Designing a minibinder against a DUF2249 domain-containing protein

The target is a DUF2249 domain-containing protein, or possibly one domain of it.

Target sequence: MTDIAETRPHIDVRLIPPPERHPRIFGMLHALPPGAAMLITSDHDPRPLQYHLQSNFSGLFGWEYLEQGPEVWRVAIERLNAAAAVGADTGSNCGCGCGGAH

Starting binder, a 75-residue minibinder: SKFDEILKELYRILKQNPEVRSLVREFKRTGNEEVLEQLVEKVYEILKERGLLSSEEDIEKLKDYVEDIIYFIDD

Backbone model:
């Protein structure tokens, strides 16, 4: 159960020189399919990244803190798919119209 | 939130203040940590004058945030 998070792409920015962090983070974000998420580990609250996503890509990414410091911060960033909130979206829009699992 | 106001102003300063922009460009070109410290100090003074920062603890957070942001913005 706790190991499921390890299958998602992960960037530990503590291991990456600062000029390379942004290209790697956004390269991976752009590669996420709708409904998928990536993980970021940092030595500080990556709040500026959250603000950037909210300001420039409003509604496209979800943000969830998995660990909140003081020494290690970890965040899941989900590529949102407005239709992916319903489990049957791979063929249509609507969980209520797609039948019985819910 | 008040924290979002701080970030909004921080982005504005880093994008628009001519002296700060010059320091950003110099730091990106050289990697010189003294330049980064001058940059952070200048930004701190501006935010403090605007009443957005209240303590020395904010300086450490500010450095982290500046380092994140300068690679999000154009030169």
């Amino acid at each position: 159960m706790t190991d499921i998070a390890e299958t998602r792409p992960h960037i530990d920015v503590r291991l990456i020189p600062p000029p390379e962090r942004h290209p790697r983070i956004f390269g991976m974000l752009h590669a996420l399919p709708p409904g998928a998420a990536m993980l970021i580990t940092s030595d500080h609250d990556p709040r500026p990244l959250q603000y950037h996503l909210q300001s420039n890509f409003s509604g496209l990414f979800g943000w969830e803190y998995l660990e909140q410091g003081p020494e290690v911060w970890r965040v899941a960033i989900e590529r949102l798919n407005a239709a992916a909130a319903v489990g049957a979206d791979t063929g249509s829009n609507c969980g209520c119209g797609c039948g019985g699992a819910h | 939130s008040k924290f979002d106001e701080i970030l909004k102003e921080l982005y504005r300063i880093l994008k628009q203040n001519p002296e700060v922009r010059s320091l950003v460009r110099e730091f990106k070109r050289t990697g010189n940590e003294e330049v980064l410290e001058q940059l952070v100090e200048k930004v701190y003074e501006i935010l403090k004058e605007r009443g957005l920062l209240s303590s020395e603890e904010d300086i450490e957070k500010l450095k982290d945030y500046v380092e994140d942001i300068i690679y999000f913005i154009d030169d």

The target's site comprises helical residues Pro18, Pro19, His22, Arg47, Pro48, Leu49, Tyr51 and His52, and loop residues His44, Asp45 and Pro46. The binder meets it with helices 1 and 4. Each step makes replacements in the incumbent, the best design so far, and is compared with it. However plausible, all structures and binding effects here are computed, not measured.

1. Q: Does Tyr71Lys push predicted affinity up or down? A: Down, by a lot. On binder helix 4, Tyr71 rests against target Pro18 and Pro19, whereas the lysine variant cannot be placed reliably on the target. A flat aromatic ring probably suits these prolines better than a flexible, charged chain. The incumbent stays.

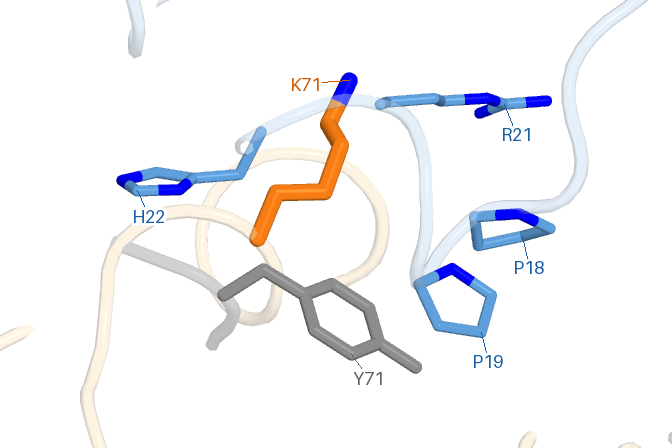
Tyr71Lys beside target Pro18, Pro19, Arg21 and His22, with the old side chain gray, the new one orange and target residues blue. Dashes in these pictures mark polar contacts in a single prediction; some don't hold up in repeat predictions, and the text doesn't count them.

2. Q: Is Leu7Ile + Phe72Asn a predicted gain, loss or wash? A: A wash. On helix 1, Ile7 keeps leucine's contacts with target Arg47, Pro48 and Tyr51. On helix 4, Phe72 touches target His22, Phe26, Pro48, Leu49 and His52, while Asn72 reaches only His22, adding a hydrogen bond to it. That bond may offset the lost packing, but the two effects cannot be separated. Neither replacement is kept.

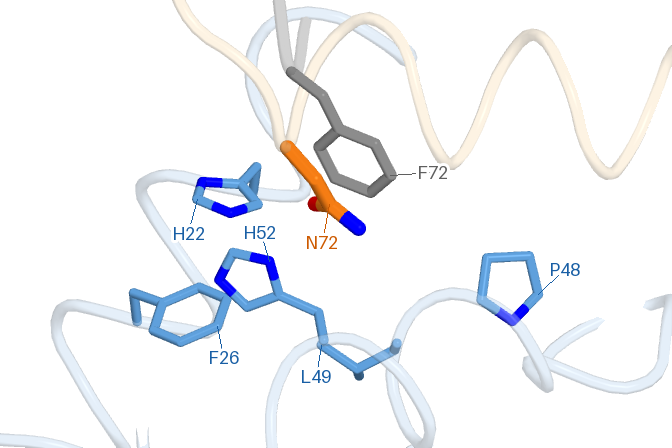
Phe72Asn with target His22, Phe26, Pro48, Leu49 and His52.

3. Q: Does Asp64Ile impair modelled binding? A: Yes, and it is dropped. Both side chains lie against target His44 from helix 4, so the contacts alone do not explain the loss. A small polar group may suit the histidine's surroundings better than a branched hydrocarbon.

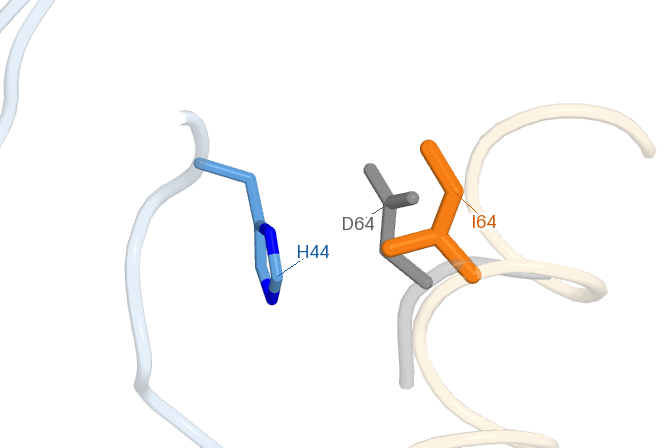
Asp64Ile beside target His44.

4. Q: Would swapping the incumbent for Leu7Phe + Asp68Glu improve predicted binding? A: No, it is a setback. Phe7 touches the same three target residues as leucine. On helix 4, the longer Glu68 retains the hydrogen bond to target His44 and the contact with Pro48, but no longer packs against His44. Binder Asp75 gains a hydrogen bond to target His22. Either replacement could be responsible, and both are discarded.

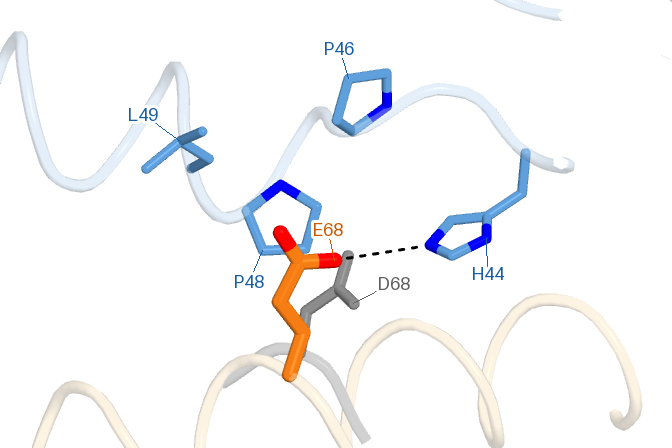
Asp68Glu with target His44, Pro46, Pro48 and Leu49.

5. Q: Would Phe3Asp count as affinity-maturing? A: Yes, predicted affinity improves. On helix 1, Phe3 only grazes target Arg47, whereas Asp3 forms a salt bridge with it, alongside the one from binder Asp4. A second carboxylate by this positive charge is the likely benefit, even though binder Phe72 loses touch with target His52. This variant becomes the incumbent.

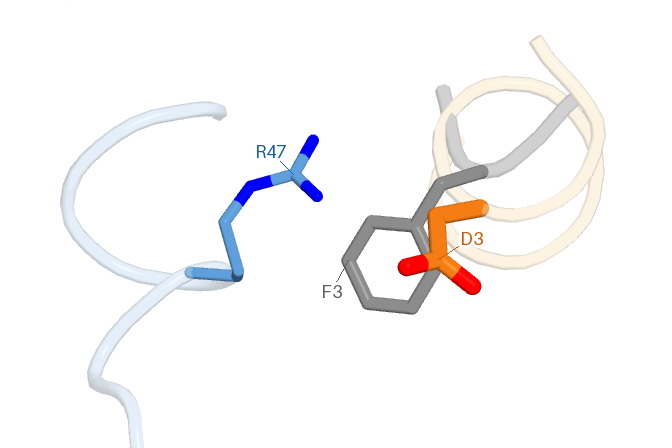
Phe3Asp beside target Arg47.

6. Q: Which way does Tyr11Phe move predicted affinity? A: Neither way, it seems. Removing the hydroxyl from this helix 1 residue costs a hydrogen bond to the backbone of target Pro48, but the ring still lies against target Tyr51. The bond appears to add little. Tyr11 stays.

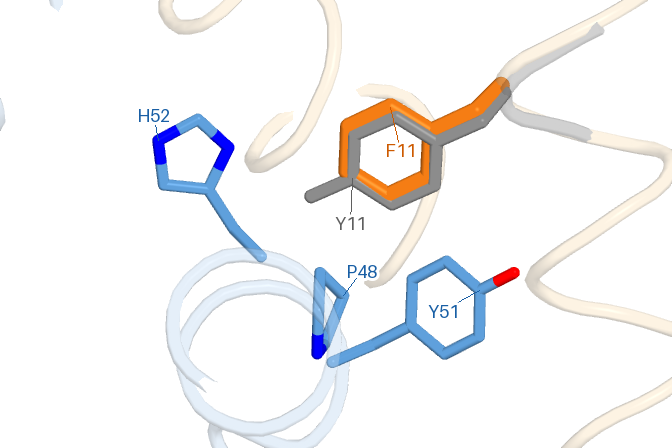
Tyr11Phe with target Pro48, Tyr51 and His52.

7. Q: A quick check on Lys8Ala + Tyr11Phe: gain, loss or wash? A: A predicted wash. Phe11 again gives up the backbone bond and keeps the ring contact. On helix 1, lysine and alanine at position 8 both just brush target Tyr51, suggesting that the long, charged chain contributes little. The incumbent is unchanged.

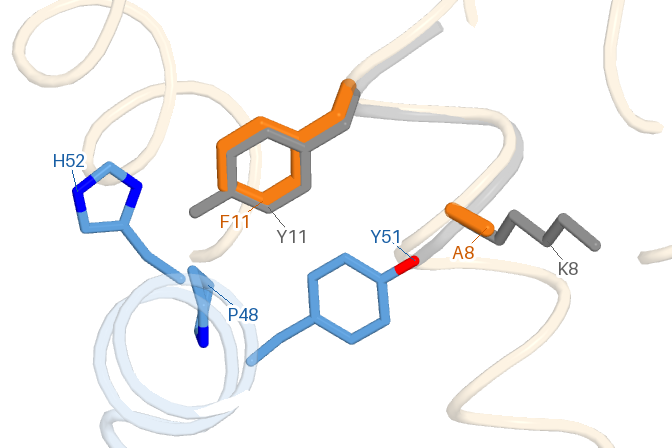
Lys8Ala + Tyr11Phe with target Pro48, Tyr51 and His52.

8. Q: Is Tyr71Met expected to impair binding? A: Yes, though less severely than lysine in step 1. Met71 leaves target Pro18 and Pro19 and settles against Arg21. A hydrophobic chain is apparently no substitute for a ring on the prolines, so Tyr71 is retained.

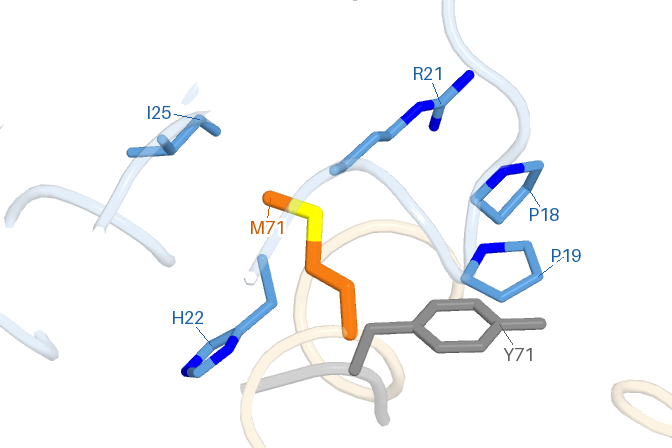
Tyr71Met with target Pro18, Pro19, Arg21, His22 and Ile25.

9. Q: Would adopting Lys8Leu improve modelled binding? A: No, it is a lateral move and is not kept. Like lysine, Leu8 hardly reaches target Tyr51, so its hydrophobic surface probably finds little to cover. Binder Phe72 regains contact with target His52, without evident benefit.

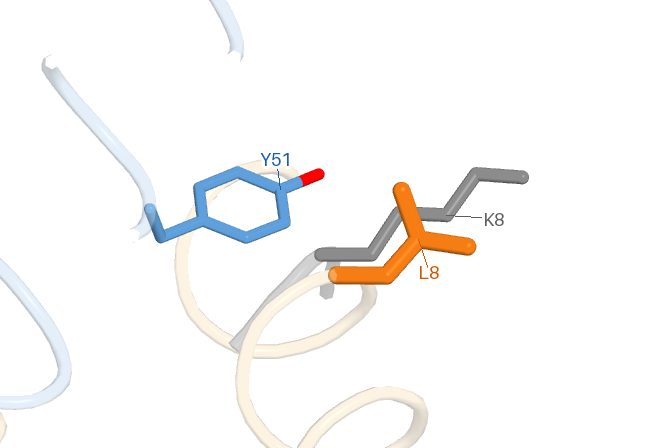
Lys8Leu beside target Tyr51.

10. Q: Does Leu7Ser mature the predicted affinity? A: No, it erodes it sharply. Leu7 spans target Arg47, Pro48 and Tyr51, but the small, polar serine touches only Tyr51. Elsewhere, binder Asp3 comes near the like charge of target Asp45, binder Tyr65 picks up target His44, and binder Phe72 trades target Pro48 for His52. Hydrophobic bulk at position 7 seems to seat the interface. Leucine stays.

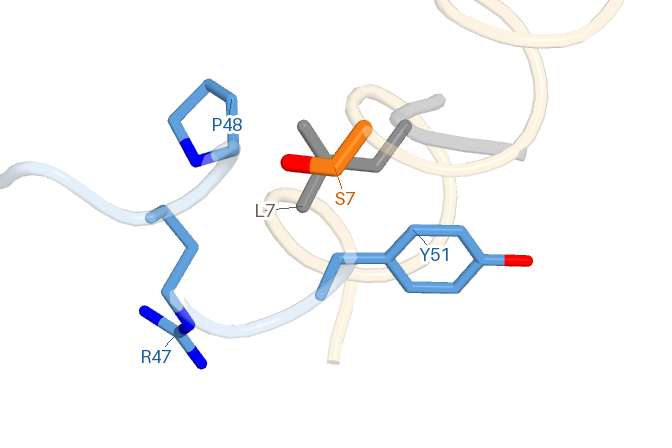
Leu7Ser with target Arg47, Pro48 and Tyr51.

11. Q: Would you expect Lys8Ile + Asp64Tyr to send affinity up or down? A: Down, by prediction. Ile8 makes fuller contact with target Tyr51, while binder Leu7 loses its own. Tyr64 lies against target His44 as aspartate does, and binder Phe72 regains target His52. Either the change around Tyr51 or the bulk at position 64 might be costly. The pair is dropped.

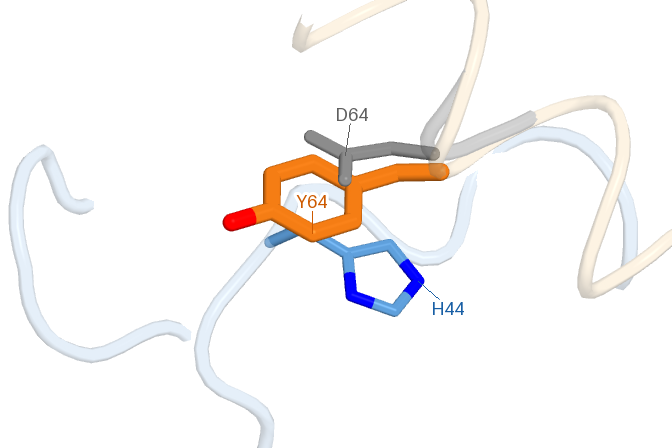
Asp64Tyr beside target His44.

12. Q: Gain, loss or wash for Lys8Ala + Asp64Asn? A: A wash, as computed. Ala8 now sits against target Tyr51, and Asn64 preserves the contact with target His44. Asparagine is about aspartate's size but neutral, which suggests that position 64 does not need a charge. The incumbent holds.

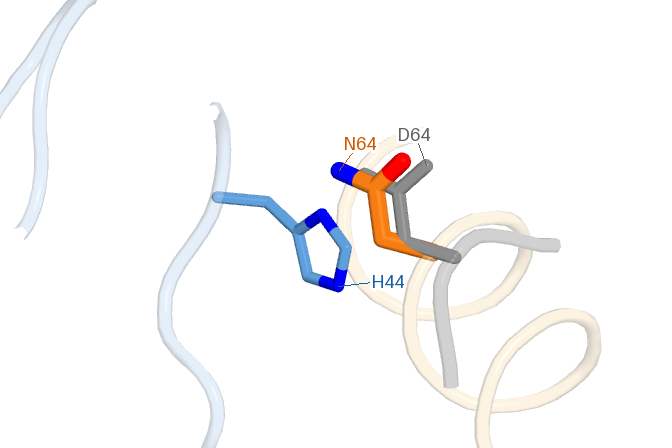
Asp64Asn beside target His44.

13. Q: Does Lys8Trp + Tyr71Lys impair predicted binding? A: Yes, severely. The incumbent's Lys8 skims target Tyr51 and its Tyr71 covers target Pro18 and Pro19, but the variant has no dependable bound arrangement. Tyr71Lys alone does similar damage in step 1, so little can be learned about tryptophan. Neither is kept.

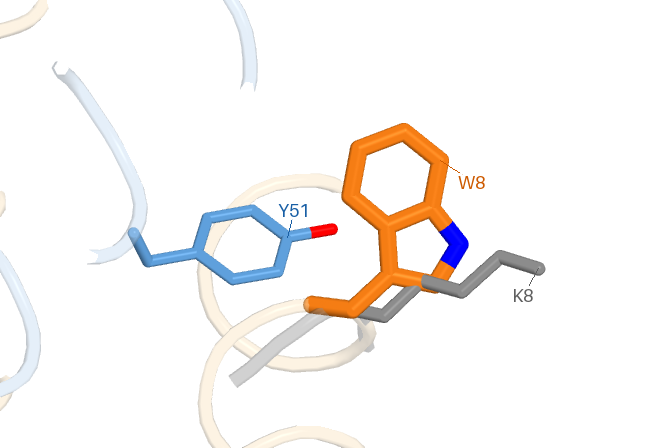
Lys8Trp near target Tyr51, with the variant laid onto the incumbent's pose.

14. Q: Would switching to Asp64Tyr + Asp68Gln improve the incumbent? A: No, it is a predicted setback. Tyr64 touches target Pro46 as well as His44. Gln68 keeps target Pro48 but loses both the hydrogen bond and the packing with His44, while binder Phe72 regains target His52. The lost bond may matter, but Tyr64 also features in the loss at step 11, so the cause is uncertain. Both aspartates remain.

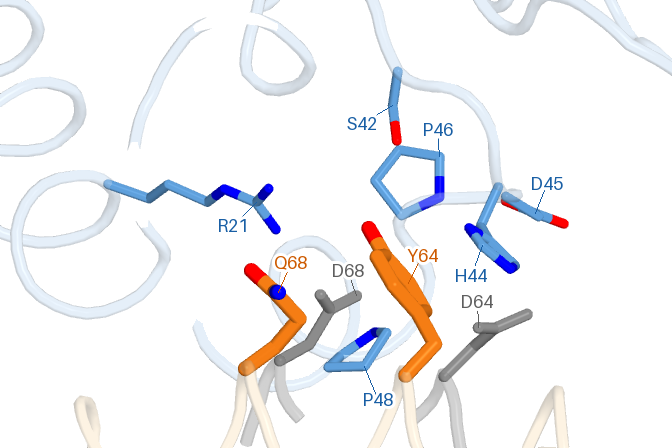
Asp64Tyr + Asp68Gln with target Arg21, Ser42, His44, Asp45, Pro46 and Pro48.

15. Q: Is Asp64Asn + Phe72Met an affinity-maturing change? A: Yes, modelled affinity rises. Asn64 still meets target His44, and Met72 touches target His22, Pro48 and Leu49 just as Phe72 does, so the contacts do not reveal why. Flexible methionine may fit this patch more snugly, and Asn64 brings no gain in step 12, but Met72 is never tested alone. Both pass into the new incumbent.

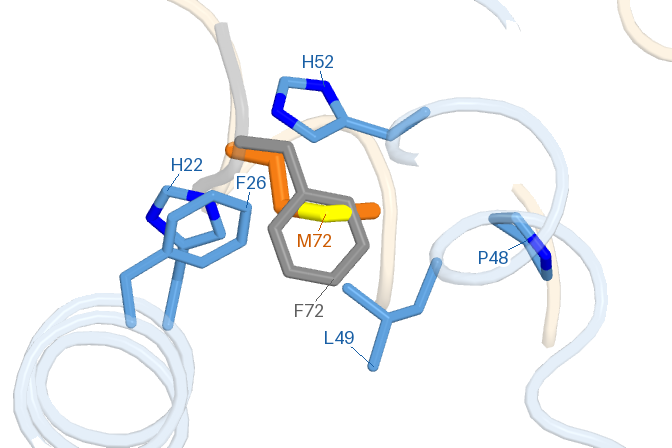
Phe72Met with target His22, Phe26, Pro48, Leu49 and His52.

16. Q: Does Asp4Asn + Val20Ile raise or lower predicted affinity? A: Neither, apparently. On helix 1, Asn4 exchanges the salt bridge to target Arg47 for a hydrogen bond and adds contact with target Tyr51. Position 20, on helix 2, has no lasting target contact with either side chain. Binder Asp3 may already supply enough charge for Arg47. The pair is not adopted.

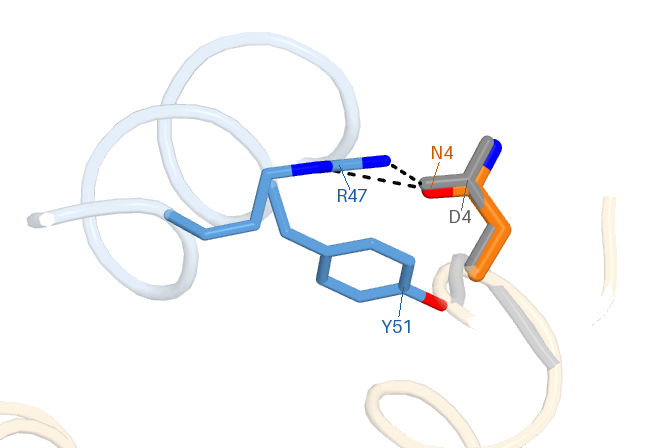
Asp4Asn with target Arg47 and Tyr51.

The best design overall carries Phe3Asp + Asp64Asn + Phe72Met. It is predicted to bind far better than the start, with a confidently modelled interface.

Final binder: SKDDEILKELYRILKQNPEVRSLVREFKRTGNEEVLEQLVEKVYEILKERGLLSSEEDIEKLKNYVEDIIYMIDD

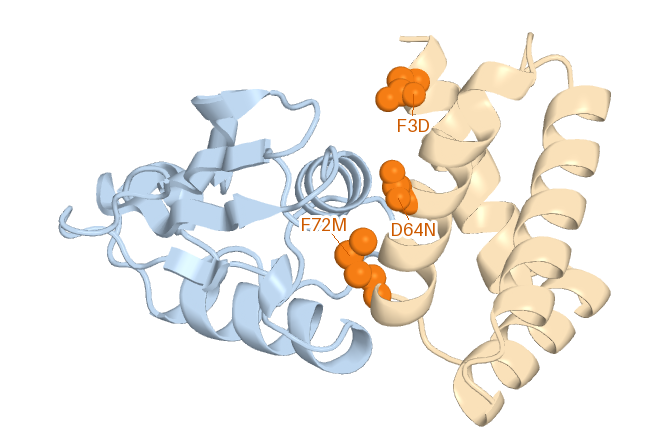
The final complex, with the target pale blue, the binder pale orange and side chains that differ from the start as orange spheres.

What does this target want from a binder? The predictions most strongly favor a sizeable hydrophobic side chain at binder position 7, across target Arg47, Pro48 and Tyr51, and tyrosine at 71, against target Pro18 and Pro19. They also favor aspartate at 3, pairing with target Arg47, while neighboring position 4 appears to accept aspartate or asparagine.

Beside target His44, the predictions favor a small polar residue at binder 64 and, more tentatively, aspartate at 68. The best design pairs Asn64 with Met72, which covers target His22, Pro48 and Leu49. Binder Tyr65 and Ile69 also lie against target Pro48 but are never varied. Binder position 11 accepts tyrosine or phenylalanine against target Tyr51, and position 8 tolerates lysine, alanine or leucine.

The choices to avoid, on these predictions, are serine at binder 7, lysine or methionine at 71, and isoleucine and probably tyrosine at 64. Longer side chains at 68 are suspect, though seen only alongside other replacements.